Mutating a nanobody against the phage regulator AlpA

The target is AlpA, a phage transcriptional regulator from Desulfovibrio.

Target sequence: MTTHEIMAIPPAIPLEGFVRTKQVLQMFPIGRTTLWRKIRAGKFPKPRKLGPKTSVWDVAELRALKDSIMREDGNEQF

Starting nanobody, numbered sequentially along the chain: QVQLQESGGGLVQAGSSLRLACAATGSDDLIIRMGWYRQAPGKQRGMVAIIGLFGGPEYADSVKGRFTISRDNAKNTVYLQMNSLKPEDTATYYCHARMLTDYSGGPKFEDYWGQGTQVTVSS

Backbone model:
């Protein structure tokens, strides 16, 4: 019996290499429009463009950023 | 300039509900945490509820099961649904946001506070 996926499974996030927009939004749950607005404002890491419609990010850079945010999120400060 | 605009406070009877909202404007910085703190006269400001970009919500023990925090990242807004209000919930409620203000030379963070909104719960 052929098994079909019941729901779409987002691409896995590799330990190294590059990721695309869907994987970035899995790592940073901020919405697609918000992501691009922040990139244009210089408030989120810019992708490398491999073509007019193909943007990739270094996953190590994104993981380092996420790790830094998670460390800071654990600090209580007024 | 960053502004945190609070709304939804007021005077209510015990057992009632209120919903607070706080919208952050004036910056495109990534908001890594938002939350609510409260201060009654003669008391220190204390955490009520916080919610991080990656972590689930966290609550003070005194409000668990009665208050629910939620976040709309597209609107840079945090909400506090306050159910089963008690007189001891009477306080000025302050919105807080922690923002990532720089990431390229190592991450830097800044804290911002709202002006406060009064919640008064009468018996």
């Amino acid at each position: 019996m052929t098994t079909h996926e019941i729901m779409a499974i987002p691409p896995a996030i590799p330990l190294e290499g590059f990721v695309r927009t869907k994987q970035v939004l899995q790592m940073f749950p901020i919405g697609r429009t918000t992501l691009w607005r922040k990139i244009r404002a210089g408030k989120f890491p810019k992708p490398r463009k491999l073509g007019p419609k193909t943007s990739v990010w270094d996953v190590a850079e994104l993981r380092a950023l996420k790790d830094s945010i998670m460390r800071e999120d654990g600090n209580e400060q007024f | 300039q960053v502004q945190l605009q609070e709304s939804g406070g007021g005077l209510v009877q015990a057992g009632s509900s209120l919903r607070l909202a706080c919208a952050a404007t004036g910056s495109d910085d990534l908001i890594i945490r938002m939350g609510w703190y409260r201060q009654a006269p003669g008391k220190q400001r204390g955490m009520v509820a916080i919610i991080g970009l990656f972590g689930g919500p966290e609550y003070a023990d005194s409000v668990k099961g009665r208050f629910t925090i939620s976040r709309d990242n597209a609107k840079n807004t945090v909400y506090l649904q306050m159910n089963s209000l008690k007189p001891e919930d009477t306080a000025t409620y302050y919105c807080h946001a922690r923002m990532l203000t720089d990431y390229s030379g190592g991450p830097k963070f800044e804290d911002y506070w709202g002006q406060g909104t009064q919640v008064t719960v009468s018996s």

All structures and binding effects described here are computed predictions, not measurements.

1. The first variant changes D to N at position 111 in CDR3, where the aspartate only grazes target Q77. Predicted binding is essentially unchanged, so the starting design remains the baseline. N111 has no lasting contact with the target, which suggests that the charge here contributes little.

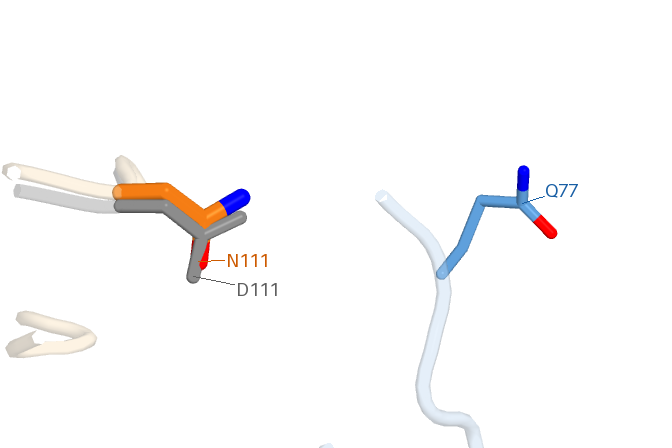
D to N at position 111 near target Q77, with the old side chain gray, the new one orange and target residues blue. Throughout, dashed lines are the polar contacts of just the one model drawn; the description keeps to bonds found in a majority of the models.

2. In CDR2, E to R at position 58 replaces a glutamate that has no stable contact with AlpA. This variant is predicted to bind much more tightly and becomes the baseline. R58 forms a salt bridge with target D73 and hydrogen-bonds to its backbone, while binder R33 gives up its own bridge to D73. Reversing the charge probably turns repulsion from this acidic stretch into attraction.

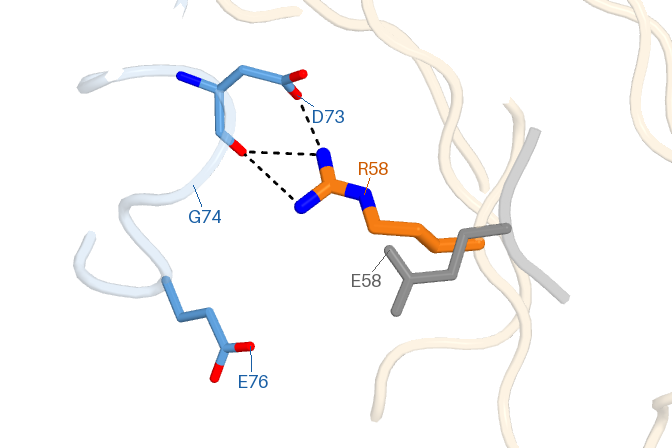
E to R at position 58, with target D73, G74 and E76.

3. Also in CDR2, G to R at position 55 adds a side chain where glycine just brushes target D73. The mutation is expected to help, and it joins R58 in the baseline. R55 lies against target M70 and D73 and hydrogen-bonds to the M70 backbone. Arginine likely suits the spot because its long stem can pack while its tip donates hydrogen bonds.

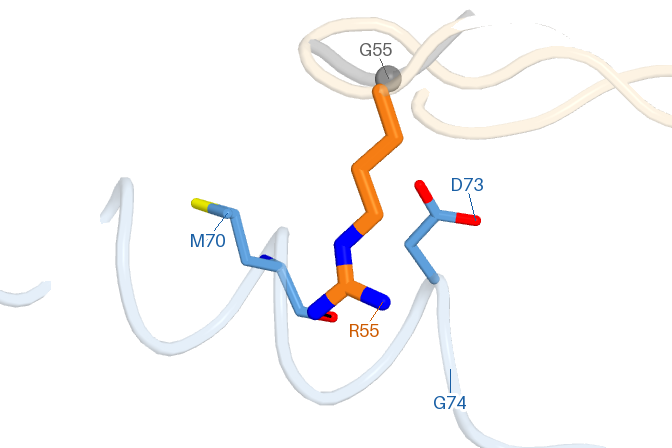
G to R at position 55, with target M70, D73 and G74.

4. D to Y at position 102 alters a CDR3 residue with no persistent target contact. The calculation has no real preference, and the baseline stands. Y102 makes only glancing contact with target K43, so the ring apparently finds little surface to cover.

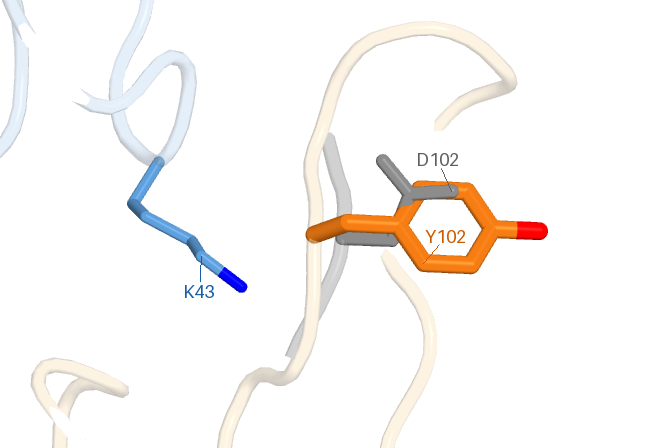
D to Y at position 102, with target K43.

5. The CDR3 proline lightly touches target L65 and S68 before the mutation of P to I at position 107. The variant is predicted to bind about as well as the baseline and is not kept. I107 does rest against S68, but binder R33 loses a salt bridge to target E76, and the small changes may cancel.

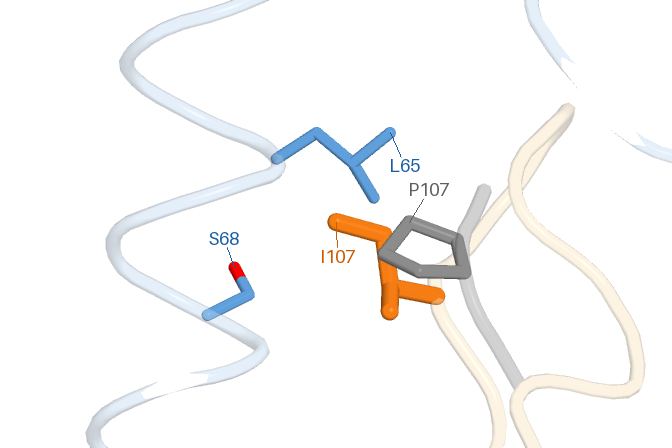
P to I at position 107, with target L65 and S68.

6. F to Q at position 54 removes a CDR2 ring that nestles among target F28, P29, K66, I69 and M70. The calculation disfavors this variant, and F54 stays. The nanobody shifts its pose, with Q54 packing only against M70 and making a backbone hydrogen bond to target D73. A polar amide is probably a poor substitute for an aromatic ring on this largely hydrophobic patch.

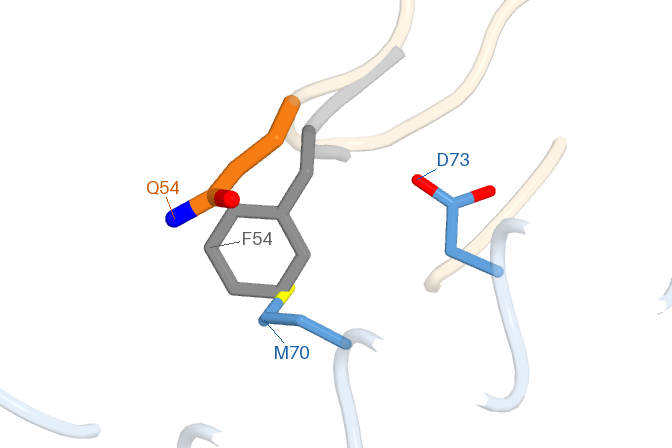
F to Q at position 54, with target M70 and D73 and the old binder overlaid on the new pose.

7. R to S at position 55 shortens the side chain that packs against target M70 and D73 and bonds to the M70 backbone. Weaker binding is predicted, so the arginine is retained. S55 hydrogen-bonds to D73 but no longer reaches M70. Since glycine also does less well here, the reach of arginine seems to matter, perhaps along with its charge.

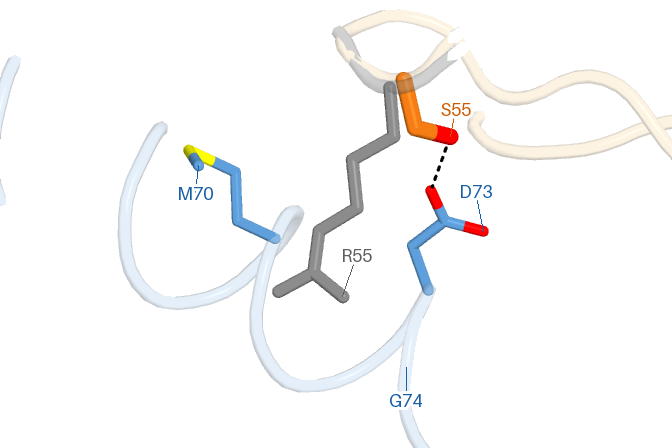
R to S at position 55, with target M70, D73 and G74.

8. Another CDR2 glycine that skims target D73 is replaced in G to R at position 52. This mutation is expected to hurt badly and is dropped. R52 presses against D73 without forming a salt bridge, and the bridge to D73 passes from binder R58 to R55. The new arginine may crowd a site already rich in positive charge, or the loop may need the small size of glycine.

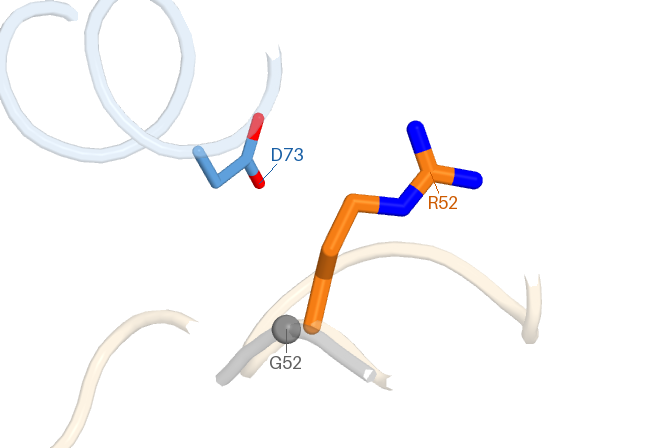
G to R at position 52, with target D73.

9. R to M at position 98 changes a CDR3 residue that packs and forms a salt bridge with target E72, and hydrogen-bonds to the backbone of E72, N75 and Q77. The variant is predicted to bind more weakly, and R98 remains. M98 preserves the packing on E72 but none of the polar bonds, implying that the charged tip does work that a nonpolar chain of similar length cannot.

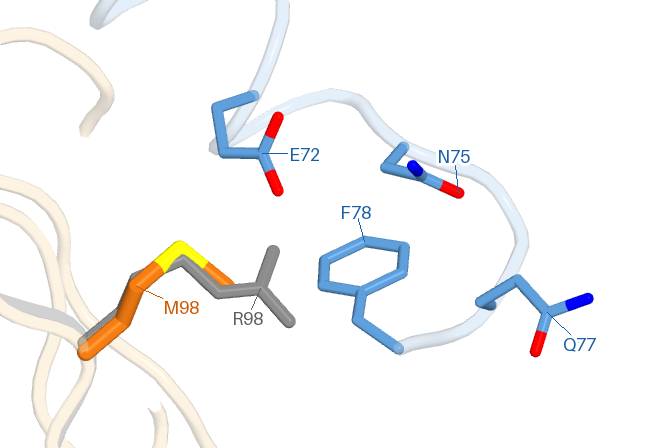
R to M at position 98, with target E72, N75, Q77 and F78.

10. In CDR1, L to Q at position 30 exchanges a leucine that leans on target K38. The predicted effect is negligible, and the leucine stays. Q30 leans on K38 too, so this contact does not seem to require a fully hydrophobic side chain.

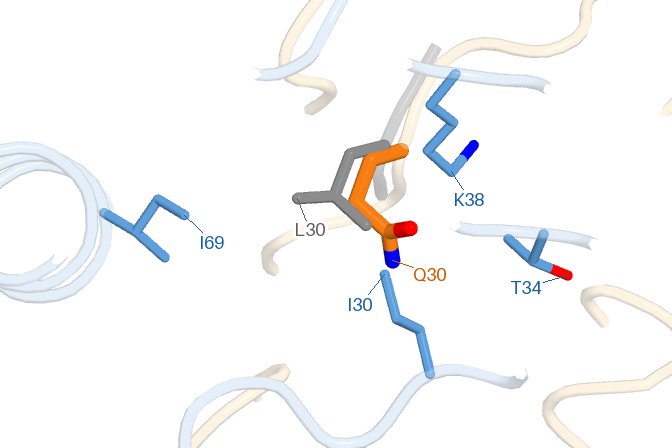
L to Q at position 30, with target I30, T34, K38 and I69.

11. T to A at position 101 trims a CDR3 residue whose backbone hydrogen-bonds to target K43. The calculation treats the two versions about equally, leaving the baseline as it is. A101 makes the same bond, and because that bond uses the main chain, the side chain probably matters little.

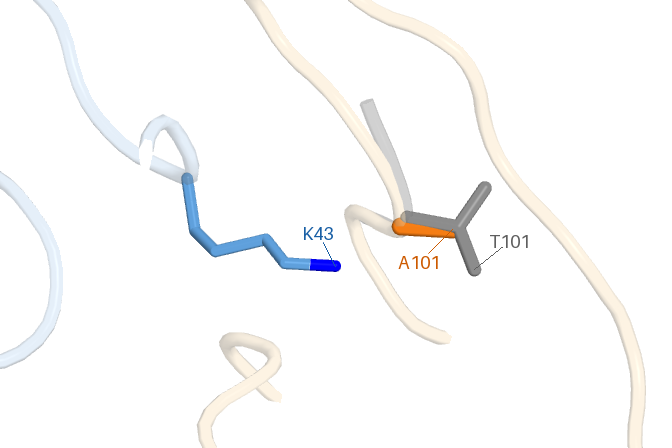
T to A at position 101, with target K43.

12. H to W at position 96 enlarges a CDR3 ring that sits against target F78. The variant is strongly disfavored by the calculation and is set aside. W96 holds no steady contact with AlpA, and binder R55, R58 and R98 lose contacts with target M70, D73 and E72, respectively. Tryptophan may be too bulky here, disturbing the surrounding interface.

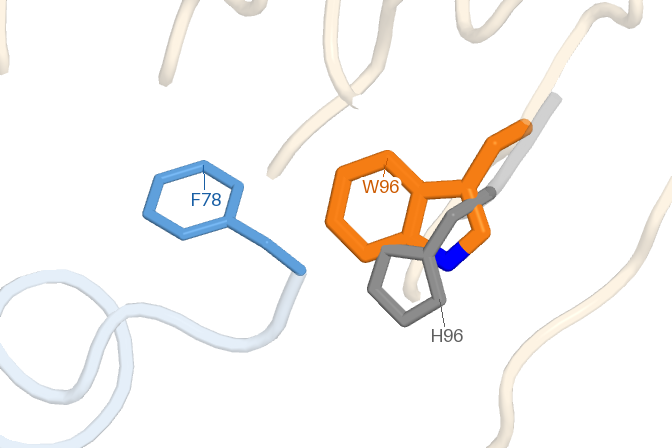
H to W at position 96, with target F78.

13. I to R at position 32 puts a charge in CDR1 where isoleucine packs against target I69 and E72. Much weaker binding is predicted, so I32 is kept. Despite the nearby acids, R32 finds no stable partner, and its neighbor R33 loses bonds to target D73 and E76. The position appears to need compact, hydrophobic packing.

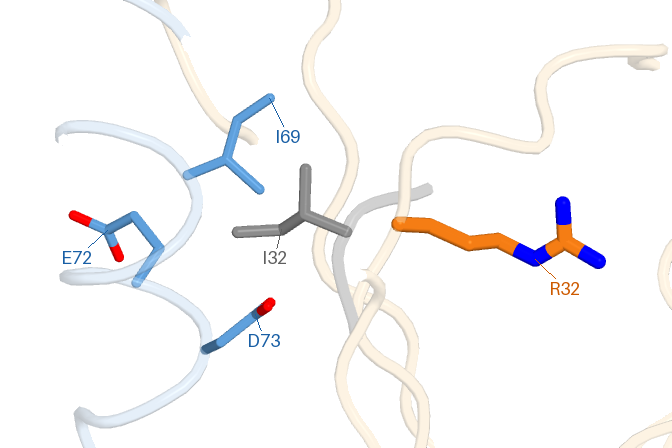
I to R at position 32, with target I69, E72 and D73.

14. R to M at position 33 replaces a CDR1 arginine that rests on target D73, hydrogen-bonds to the backbone of D73 and N75, and forms a salt bridge with E76. The mutation is expected to hurt considerably and is not adopted. M33 packs against target D73 and F78, but it cannot supply the polar bonds that likely hold this part of AlpA in place.

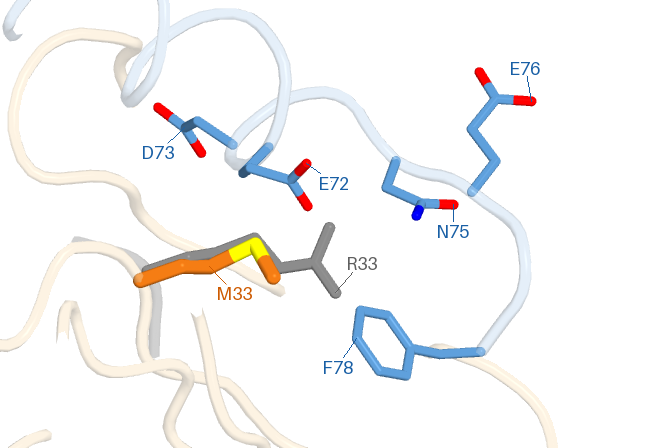
R to M at position 33, with target E72, D73, N75, E76 and F78.

15. With R to N at position 58, a neutral amide replaces the arginine that forms a salt bridge with target D73. The calculation disfavors the change, and R58 stays. Like the original glutamate, N58 makes no lasting target contact. The benefit of arginine therefore seems to go beyond removing a negative charge and to include reaching D73 with a positive one.

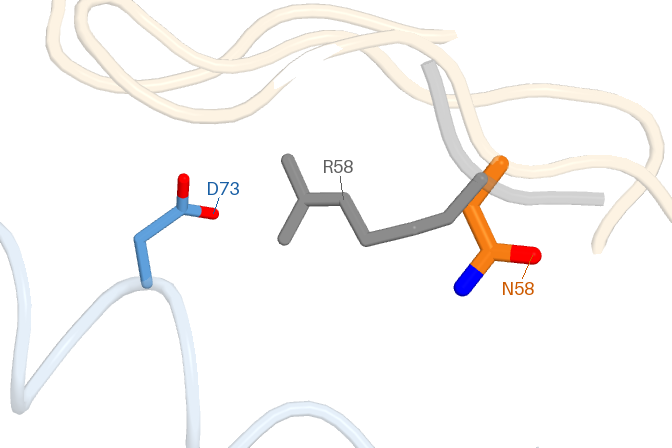
R to N at position 58, with target D73.

16. R to S at position 33 substitutes a small polar residue for the arginine that engages target D73, N75 and E76. This variant is predicted to bind far more weakly, and the baseline is unchanged. S33 scarcely reaches D73. Taken with the methionine result, this suggests that neither length nor polarity alone is enough, whereas arginine offers both, plus a charge.

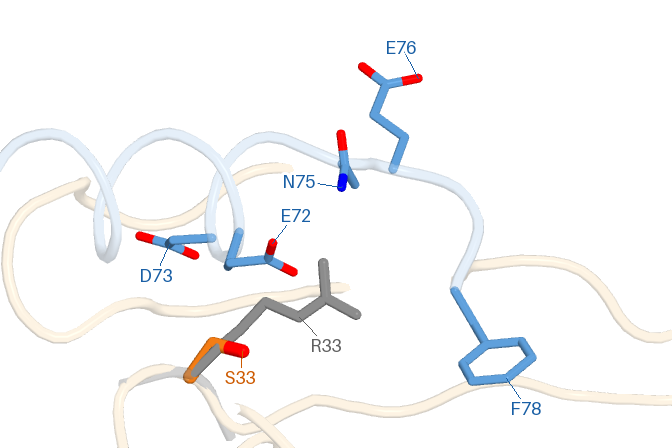
R to S at position 33, with target E72, D73, N75, E76 and F78.

17. Y to S at position 103 removes a CDR3 ring that lies against target P45, E61 and L65 and hydrogen-bonds to E61. Predicted binding hardly moves, and the tyrosine is retained. S103 instead contacts target F44 and hydrogen-bonds to its backbone. Y103 changes partners from variant to variant, so this part of the loop may be adaptable enough to compensate.

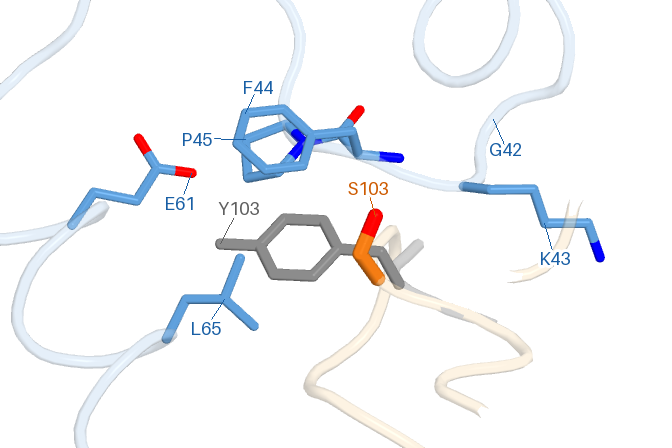
Y to S at position 103, with target G42, K43, F44, P45, E61 and L65.

18. G to S at position 106 alters a CDR3 glycine with no regular target contact. The calculation favors this variant, which becomes the baseline. S106 has no steady contact either, so its own interactions do not explain the gain. Elsewhere, binder D29 trades packing on target K43 for a salt bridge with K38, and binder L30 settles against target F28 and P29. Serine may act indirectly by restricting the shape of its loop.

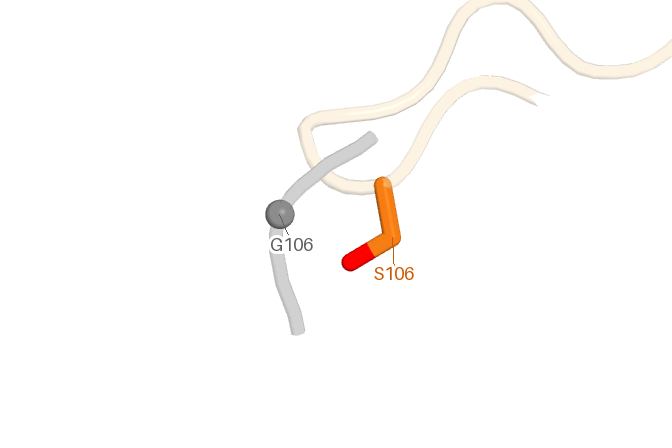
G to S at position 106, with no target residue close enough to be drawn.

19. F to Y at position 109 adds a hydroxyl to a CDR3 ring that packs against target I69 and E72. The mutation is expected to hurt substantially, so F109 stays. Y109 keeps the E72 contact but loses I69, and binder R98 loses its hydrogen bond to the E72 backbone. The hydroxyl probably fits poorly in this snug site and displaces the ring.

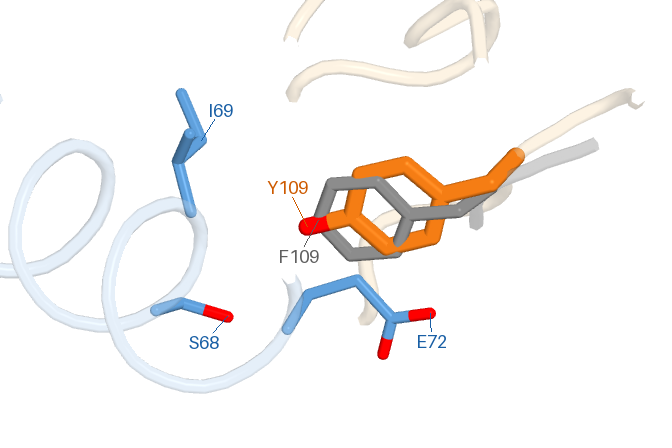
F to Y at position 109, with target S68, I69 and E72.

The best design overall carries E to R at position 58, G to R at position 55 and G to S at position 106. It is predicted to bind much more tightly than the starting nanobody, and its interface is modelled with confidence.

Final sequence: QVQLQESGGGLVQAGSSLRLACAATGSDDLIIRMGWYRQAPGKQRGMVAIIGLFRGPRYADSVKGRFTISRDNAKNTVYLQMNSLKPEDTATYYCHARMLTDYSGSPKFEDYWGQGTQVTVSS

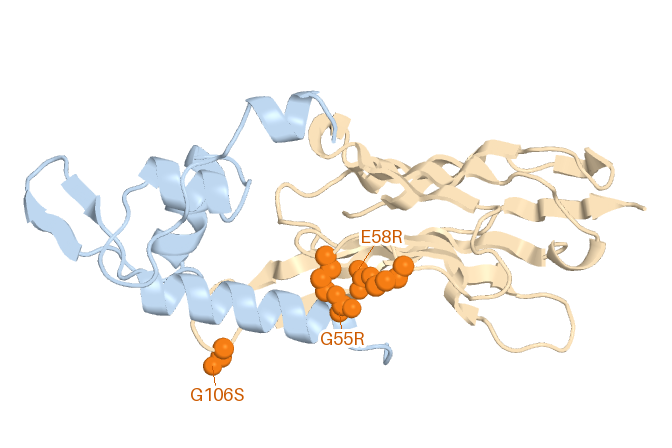
The final complex, with the target pale blue, the binder pale orange and the side chains that differ from the start as orange spheres.

Against AlpA, the predictions favor long, positively charged side chains facing the acidic stretch from target E72 to Q77. Binder R33 and R98 hydrogen-bond to its backbone, R98 and R58 form salt bridges with E72 and D73, and R55 covers M70 and D73. Every shorter or uncharged replacement tried for these arginines is disfavored.

Beside that stretch, the predictions favor well-fitted hydrophobic residues: binder F54 on target F28, I69 and M70, and binder I32 and F109 on target I69 and E72. Next to target F78, histidine is preferred to tryptophan at binder position 96. Serine is favored over glycine at 106, for reasons that remain uncertain, while binder positions 30, 101, 102, 103, 107 and 111 tolerate the substitutions tried.

The changes to avoid, according to the predictions, are arginine at binder position 32 or 52, added polarity at 54 or 109, and extra bulk at 96. Positive charge appears to help only where the side chain has room and can reach a partner without disrupting the packing around it.